Q: What is the target?

A: It is a HIT domain-containing protein from an Actinomycetes bacterium, possibly just one domain of it. The binder is a nanobody of 119 residues.

Q: Here is the target: MLAREGEHVAKGDGFVAIRDINPQADVHLLVLPERHVDTFRDVSAFTPDESSRMLAFIADTARQAGLEDYRVIVNAGAGAGQTVFHLHWHILGWTGGDAPGMVGV

And the starting nanobody: QVQLQESGGGLVQAGGSLRLSCAASGTISGYYVWGWYRQAPGKQREWVAGILTGSGGSYADFVKGRFTISRDNAKNTVFLQMNSLKPEDTAVYYCNRPPIARSGRPEPWGKGTQVTVSS

Here is the predicted structure of the unmutated complex.
Amino acid sequence: MLAREGEHVAKGDGFVAIRDINPQADVHLLVLPERHVDTFRDVSAFTPDESSRMLAFIADTARQAGLEDYRVIVNAGAGAGQTVFHLHWHILGWTGGDAPGMVGV
Amino acid sequence: QVQLQESGGGLVQAGGSLRLSCAASGTISGYYVWGWYRQAPGKQREWVAGILTGSGGSYADFVKGRFTISRDNAKNTVFLQMNSLKPEDTAVYYCNRPPIARSGRPEPWGKGTQVTVSS
């Protein structure tokens, strides 16, 4: 099923949460800043307030998706598997059983 | 299959301007960065500017203040207005729309459009 352009599960305070079109878990969401930041290495350019809001948005996104237990992953750089150079965080949840040890994101 | 077509390149004197166009033949869903890249001979392709779905434009440091990216949704086209061009801007310019997703891969690269800035 294709999501419409700009379809998101949450948006606010400069952040967006969306579904990953190639899910690797029962719930696979992405959180990203609307402003352009290439990688996690560049988060030092965030103000403390912006960093706090980003982390809160990630946690709120997981909660609103009904996840009590979940995994948060960020890939920093091509060698770690980052393929789109706009910072995004993976939120992964498993509703039908135990989480796997490793996931390919 | 969705394709992107770059146009608007050419030969221009240093200090001049060009406007590049990238027309898409179809739509993609979700969130993606529709943007411009460039590649000079013997160099790696580098990001120049882009628009995240629903957001304004973002720019690489080496073009800030000189280039402006914009999107016309009715024409399914993105533009790059390039002002104050320098010889080091000489490159083939490509557009692409990599989705924000696991292993988000862009559409196949097009032929690009040559920009040559003479001194």
């Amino acid at each position: 099923m294709l999501a419409r352009e700009g379809e998101h599960v949450a948006k606010g305070d400069g952040f967006v949460a969306i579904r990953d079109i190639n899910p690797q878990a029962d719930v696979h969401l992405l959180v990203l800043p609307e402003r352009h930041v290439d990688t996690f290495r560049d988060v030092s350019a965030f103000t403390p307030d912006e960093s706090s809001r980003m982390l809160a948005f990630i946690a709120d996104t997981a909660r609103q998706a009904g996840l009590e237990d979940y995994r948060v992953i960020v890939n920093a750089g091509a060698g770690a598997g980052q393929t789109v150079f706009h910072l995004h965080w993976h939120i992964l949840g498993w509703t039908g059983g135990d989480a796997p040890g490793m996931v390919g994101v | 299959q969705v394709q992107l077509q770059e146009s608007g390149g050419g030969l221009v004197q240093a200090g001049g301007s060009l406007r590049l166009s990238c027309a898409a033949s179809g739509t993609i869903s979700g969130y993606y960065v529709w943007g411009w890249y460039r590649q000079a001979p013997g160099k790696q392709r580098e990001w120049v500017a882009g628009i995240l779905t629903g957001s304004g434009g973002s720019y690489a440091d080496f073009v800030k203040g000189r280039f402006t990216i914009s999107r016309d949704n009715a024409k399914n086209t993105v533009f790059l207005q390039m002002n104050s061009l320098k010889p080091e801007d000489t490159a083939v310019y490509y557009c692409n729309r990599p989705p924000i997703a696991r292993s988000g891969r862009p559409e196949p690269w097009g032929k690009g459009t040559q920009v040559t800035v003479s001194s």

What is the site like?

A: Numbering each chain sequentially, the target offers greasy strand residues, including Ile18 and Leu32, among loops bearing His8, Asp20, Ile21, Asn22, Glu34, His36, Thr83 and His86. Structures are computed rather than measured, and every verdict on binding comes from a predicted rating of the interface.

Q: With the starting nanobody as parent, how does I28F/G30N/A101R do?

A: It ranks far worse, and the model cannot place it reliably. In the parent's CDR1, Ile28 grazes the target's Glu5, and Gly30 makes backbone hydrogen bonds to target Arg4 and Gly6. CDR3's Ala101 rests on target Ile21. Each replacement is bulkier, so crowding is plausible, but no single change can be blamed.

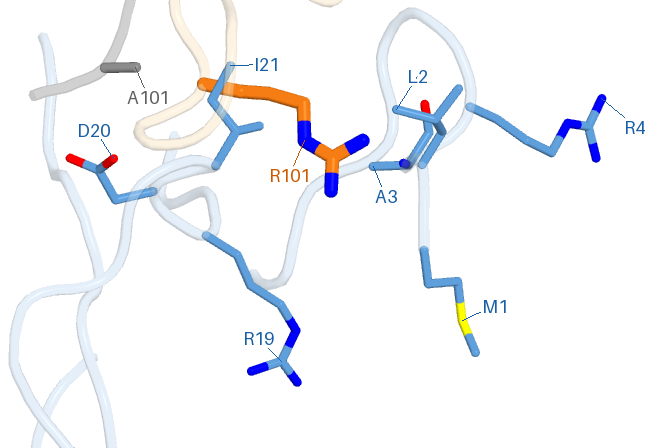
A101R laid onto the parent's pose near target Asp20 and Ile21, with the old side chain gray, the new one orange and target residues blue. Throughout, dashed lines are the polar contacts of just the one model drawn; only those that persist from model to model count as bonds in the text.

Q: What about Y31W alone?

A: By the model, it is far less likely to bind. CDR1's Tyr31 lies against the target's Gly6, His8, Val16 and Ile18 and hydrogen-bonds to His8. Tryptophan yields no dependable pose, suggesting that this spot suits tyrosine's particular shape and hydroxyl.

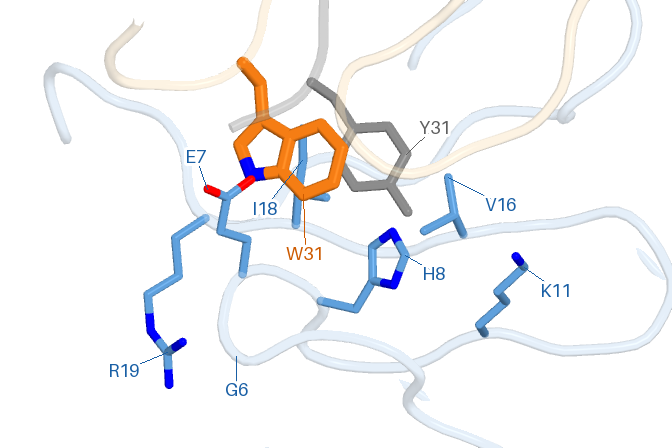
Y31W beside target Gly6, His8, Val16 and Ile18.

Q: And S29V/Y31F/G54A?

A: This design ranks far worse, with its placement uncertain. Phenylalanine keeps Tyr31's ring but lacks the hydroxyl for bonding to the target's His8. Valine likewise removes the hydroxyl of Ser29, which bonds to target Ala3's backbone, while alanine enlarges CDR2's Gly54 near target Lys11. Any of these could matter.

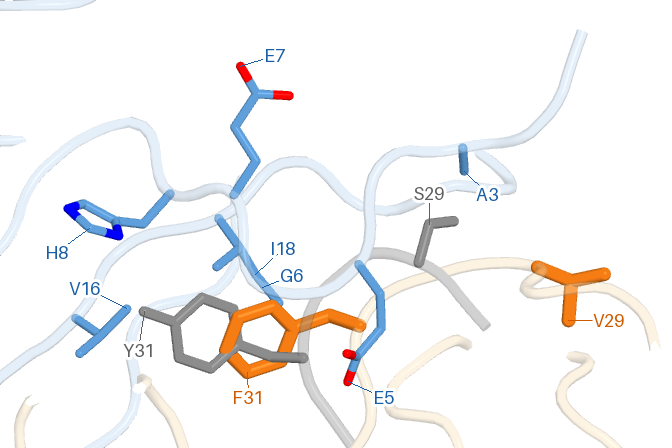
Y31F and S29V near target Ala3, His8 and Ile18.

Q: How does Y32F/L52I/G104A fare?

A: Far worse in the ranking, and no trustworthy pose emerges. In the parent, CDR1's Tyr32 hydrogen-bonds to the target's Glu5, CDR2's Leu52 nestles against target Leu32, Glu34 and His86, and CDR3's Gly104 bonds through its backbone to target Thr83. The lost hydroxyl, shifted branch and added methyl cannot be judged separately.

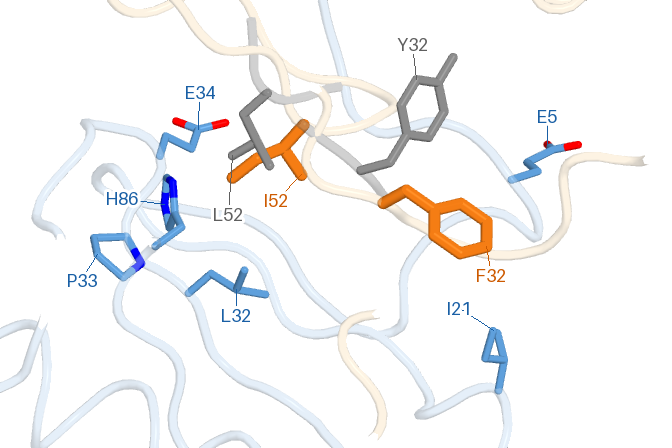
L52I and Y32F near target Glu5, Leu32, Glu34 and His86.

Q: What happens with P98G/P99Q/G104S?

A: It ranks better and becomes the parent. In CDR3, Ser104 keeps the backbone bond to the target's Thr83 and adds a side-chain one. Gly98 mostly gives up proline's contact with target Val84, while Gln99 reaches target Ile21. Elsewhere, binder Ser55 gains a bond to target Glu34 and binder Pro106 meets Thr83, though CDR1 releases target Ala3 and Arg4. Removing the prolines may let the loop settle, but the credit is shared.

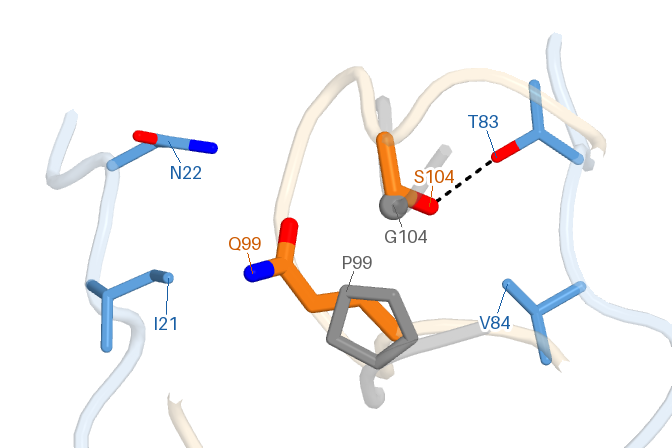
G104S and P99Q beside target Ile21, Thr83 and Val84.

Q: From there, G98V/Q99D/S104D?

A: The model makes it much less likely to bind. Val98 leans on the target's Val84, but Asp99 leaves target Ile21, and Asp104 loses serine's bonds to target Thr83. The pose shifts, parting binder Tyr31 from target His8. The new negative charges may be poorly accommodated here.

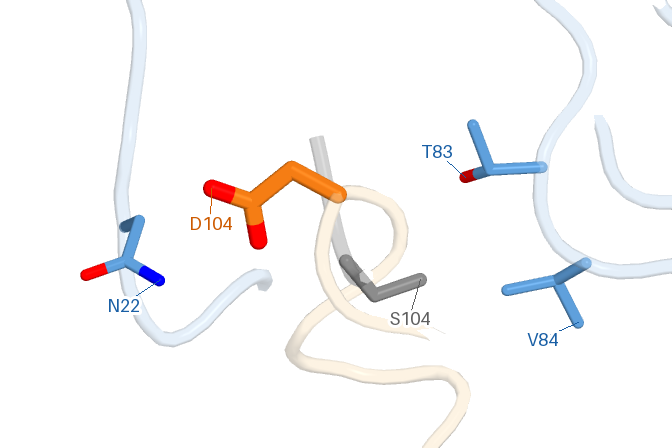
S104D near target Asn22, Thr83 and Val84.

Q: What does G30F/G54S/P106T do?

A: It ranks far worse. Phe30 finds the target's Ile21, Ser54 bonds to target His8 and Lys11, and Thr106 moves from target Thr83 to Val84. Meanwhile binder Tyr31 loses His8, and binder Ser55 its bond to target Glu34. The new contacts seem to displace more useful ones.

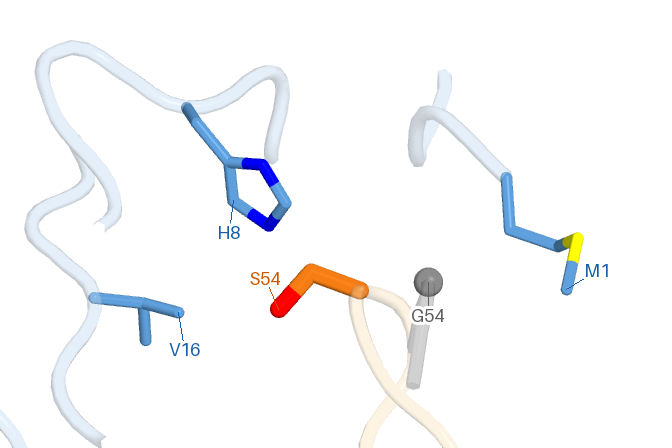
G54S near target His8 and Val16.

Q: And S103G by itself?

A: The model finds it more likely to bind, so it is carried forward. Neither residue at this CDR3 position holds a steady target contact. Binder Ala101 returns to the target's Ile21 as Gln99 leaves it, while binder Pro106 loses target Thr83 and binder Arg102 a bond to target Asn22. These contacts do not explain the gain; glycine may ease the loop's turn.

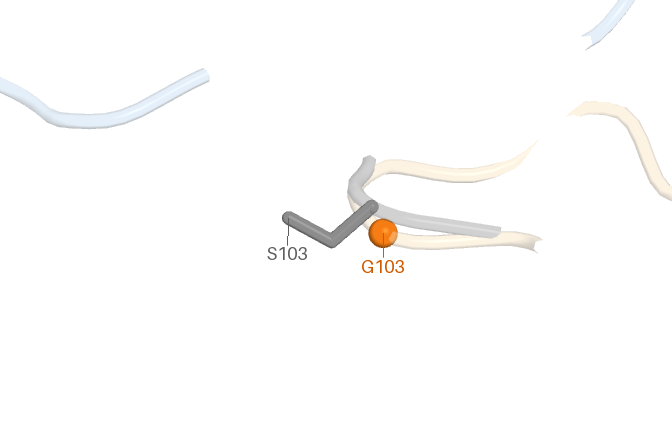
S103G, with no target residue close enough to be drawn.

Q: How about L52F/I100V?

A: That ranks far below the parent. Phe52 keeps the target's Glu34 and His86 but loses Leu32. In CDR3, Ile100 sits against target Ile18 and His88, and the shorter valine trades His88 for Leu32. Binder Trp47 and Ser55 also lose their bonds to target His36 and Glu34. Both changes stay hydrophobic, so shape probably matters.

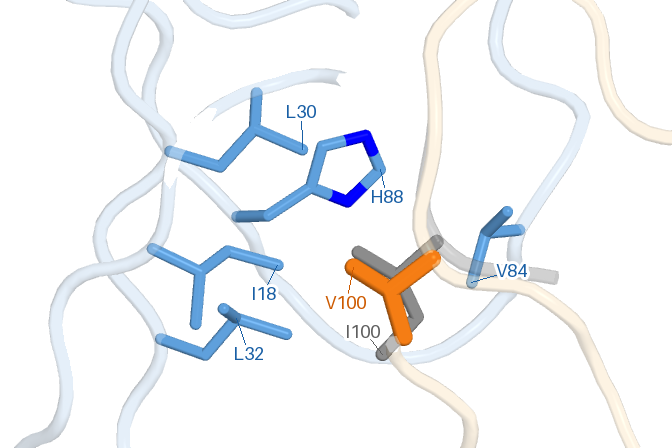
I100V among target Ile18, Leu30, Leu32 and His88.

Q: What comes of Y31Q/L52N/G54H?

A: A far worse ranking, without a convincing pose. Polar amides replace Tyr31 and Leu52, which cover the target's Ile18 and Leu32 respectively, and probably suit that greasy surface poorly. Histidine also adds bulk where Gly54 skims target His8 and Lys11.

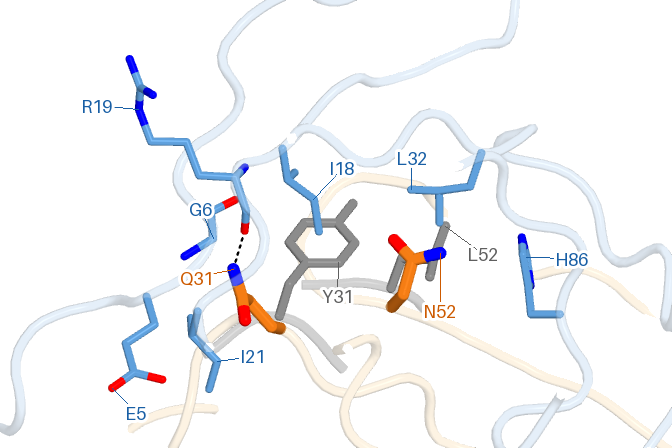
Y31Q and L52N near target Ile18, Leu32 and His86.

Q: And S55A/A101L?

A: It is far less likely to bind, by the model, which finds no secure placement. Alanine removes the hydroxyl that CDR2's Ser55 offers the target's Glu34, and leucine needs more room than Ala101 against target Ile21. Either could contribute.

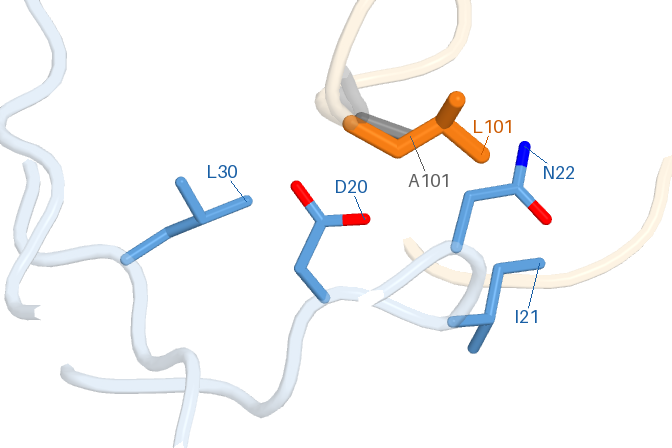
A101L near target Asp20, Ile21 and Asn22.

Q: Where does S55L/I100H land?

A: Far below the parent, with an unreliable pose. Leu55 cannot make serine's bond to the target's Glu34, and His100 puts a polar ring where isoleucine meets target Ile18 and His88. Both look like chemical mismatches, though neither is isolated.

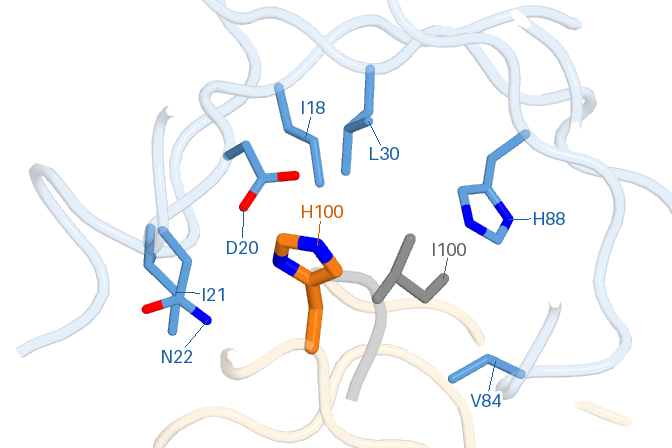
I100H laid onto the parent's pose near target Ile18, Leu30 and His88.

Q: What of L52K/S58T/S104N?

A: It ranks far worse, and how it would sit is unclear. Lysine brings charge to Leu52's place against the target's Leu32. Asparagine replaces the Ser104 hydroxyl that bonds to target Thr83, and threonine enlarges CDR2's Ser58, which only brushes target Glu34, Arg35 and His36. Burying the charge could be costly.

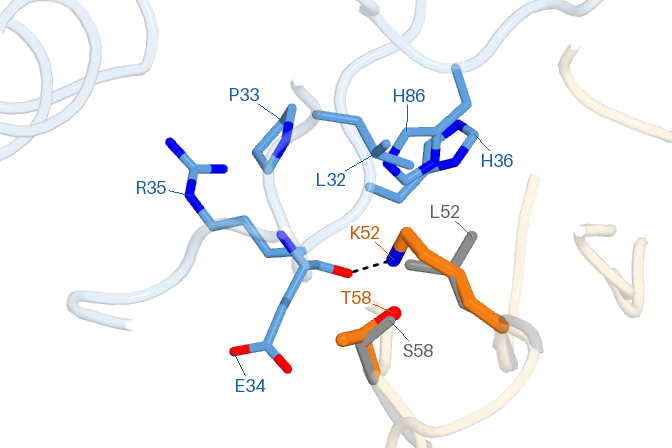
L52K and S58T near target Leu32, Glu34, His36 and His86.

Q: How does S55A/R102G compare?

A: It ranks worse. Ala55 loses the bond to the target's Glu34. CDR3's Gly102 keeps the backbone bonds to target Asp20 and Asn22 but sheds arginine's side-chain contacts with the target's Asn22, Gln24, His28, Gly104 and Val105. Since this design still has a pose, S55A need not abolish one, which casts some suspicion on the earlier A101L.

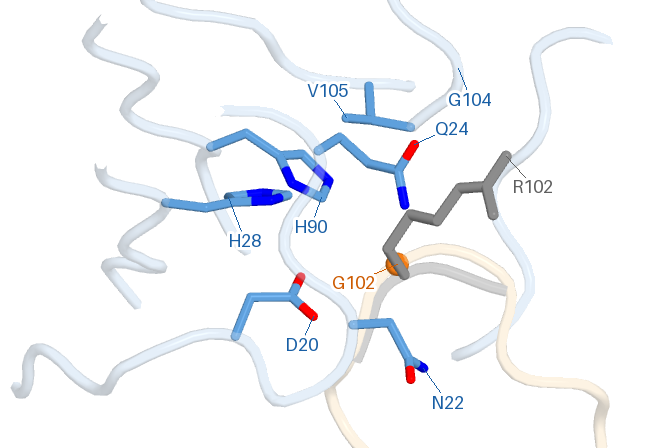
R102G near target Asp20, Asn22, Gln24 and Val105.

Q: And S29G/Y31A?

A: The model rates it much less likely to bind. Ala31 still touches the target's Ile18 but loses Gly6 and His8, and binder Leu52 slips off target Glu34 and His86. Position 29 makes only glancing contact either way, so the missing tyrosine is the likelier cause.

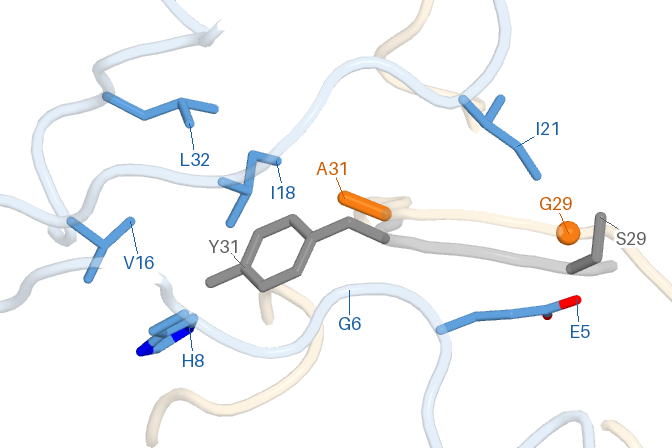
Y31A and S29G near target Gly6, His8, Ile18 and Ile21.

Q: What about T53S/R102S?

A: This one ranks better and takes over as parent. Ser102 gives up arginine's long reach but keeps the backbone bonds to the target's Asp20 and Asn22, adding a side-chain bond to Asp20. In CDR2, Ser53 drops threonine's contacts with target Gly6 and His8, while binder Pro106 regains target Thr83. A short hydroxyl plausibly suits Asp20's carboxylate, though T53S may contribute too.

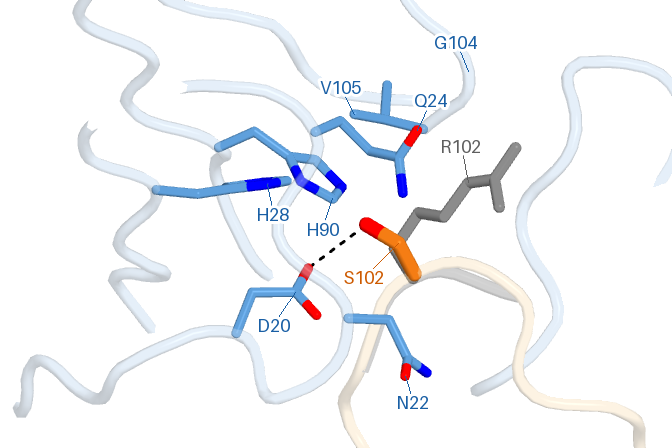
R102S near target Asp20, Asn22 and Gln24.

Q: How does L52Y do on its own?

A: It ranks far worse. Tyr52 hydrogen-bonds to the target's Glu34 but loses leucine's contacts with target Leu32 and His86, and binder Ser55 loses its own bond to Glu34. Leucine's close nonpolar fit appears to be worth more than the new bond.

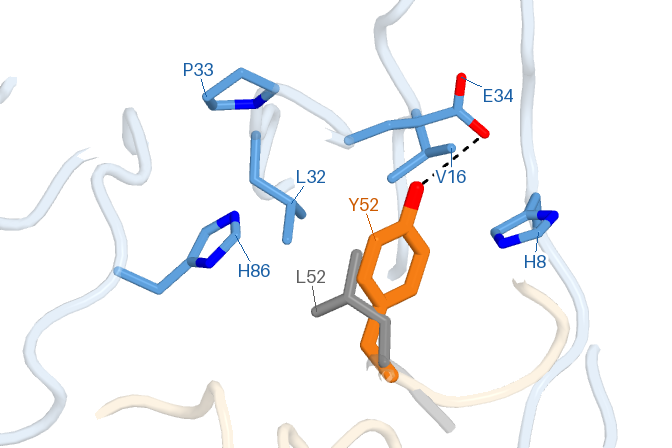
L52Y beside target Leu32, Glu34 and His86.

Q: And G54N/A101T?

A: By the model, it is less likely to bind. Asn54 presses on the target's His8, which glycine only grazes. Thr101 exchanges alanine's contact with target Ile21 for hydrogen bonds to target Asp20 and Asn22. Those bonds may not repay the cost of stripping water from polar groups, but the contacts leave the cause open.

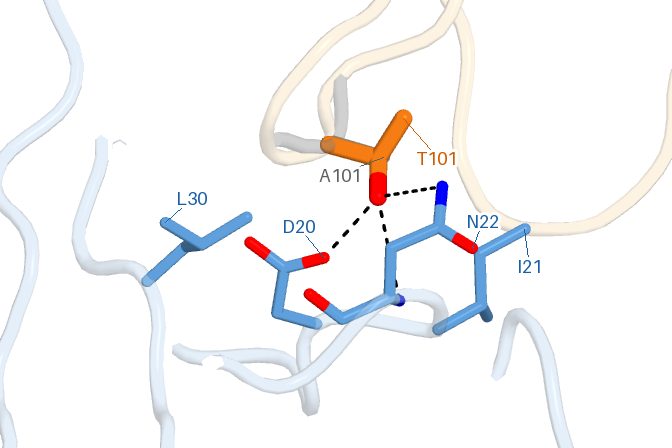
A101T beside target Asp20, Ile21 and Asn22.

Q: What does V33M/A101I give?

A: A far worse ranking. CDR1's Met33 lies against the target's Val84 and His86, which valine hardly reaches, and Ile101 keeps alanine's contact with target Ile21. Framework Trp47, however, loses its bond to target His36. The added bulk may nudge the nanobody out of position.

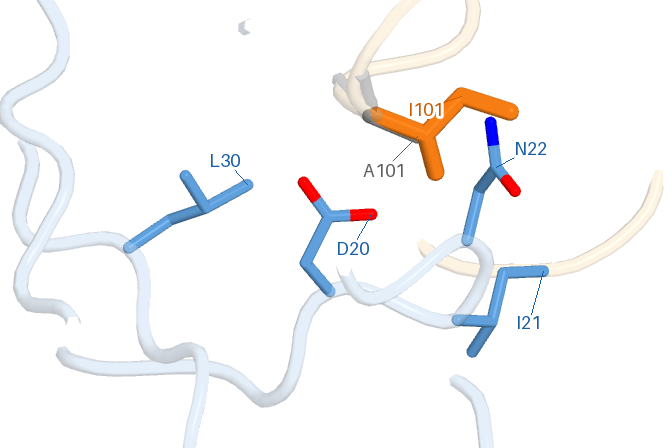
A101I near target Asp20, Ile21 and Leu30.

Q: Which design is best overall?

A: The one carrying T53S/P98G/P99Q/R102S/S103G/G104S, which ranks far better than the start and has a confidently predicted interface: QVQLQESGGGLVQAGGSLRLSCAASGTISGYYVWGWYRQAPGKQREWVAGILSGSGGSYADFVKGRFTISRDNAKNTVFLQMNSLKPEDTAVYYCNRGQIASGSRPEPWGKGTQVTVSS

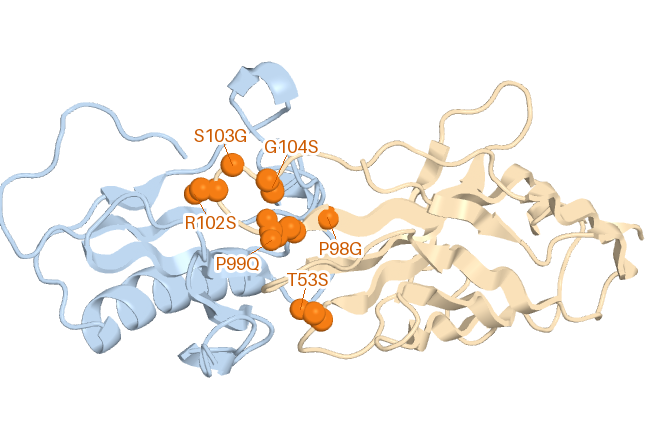
The final complex, with the target pale blue, the binder pale orange and side chains that differ from the start as orange spheres.

Q: So what does this target want from a binder?

A: The predictions favor tyrosine at binder position 31, covering the target's Ile18 and bonding to its His8, and leucine at 52, against target Leu32, Glu34 and His86. Single changes support both. With less direct evidence, they favor Ile100 against target Ile18 and His88, and a small Ala101 against target Ile21.

Around that core, they favor short hydroxyl side chains: Ser55 for the target's Glu34, Ser102 for its Asp20 and Ser104 for its Thr83. Framework Trp47 holds target His36, Pro106 rests on Thr83, and glycine is preferred to serine at binder position 103.

They disfavor tryptophan at 31 and tyrosine at 52. Designs that enlarge Gly30, Gly54 or Ala101, or put polar side chains at 52 or 100, also rank worse, though always alongside other changes. Above all, the predictions warn against gaining a contact at the expense of the ones that seat the nanobody.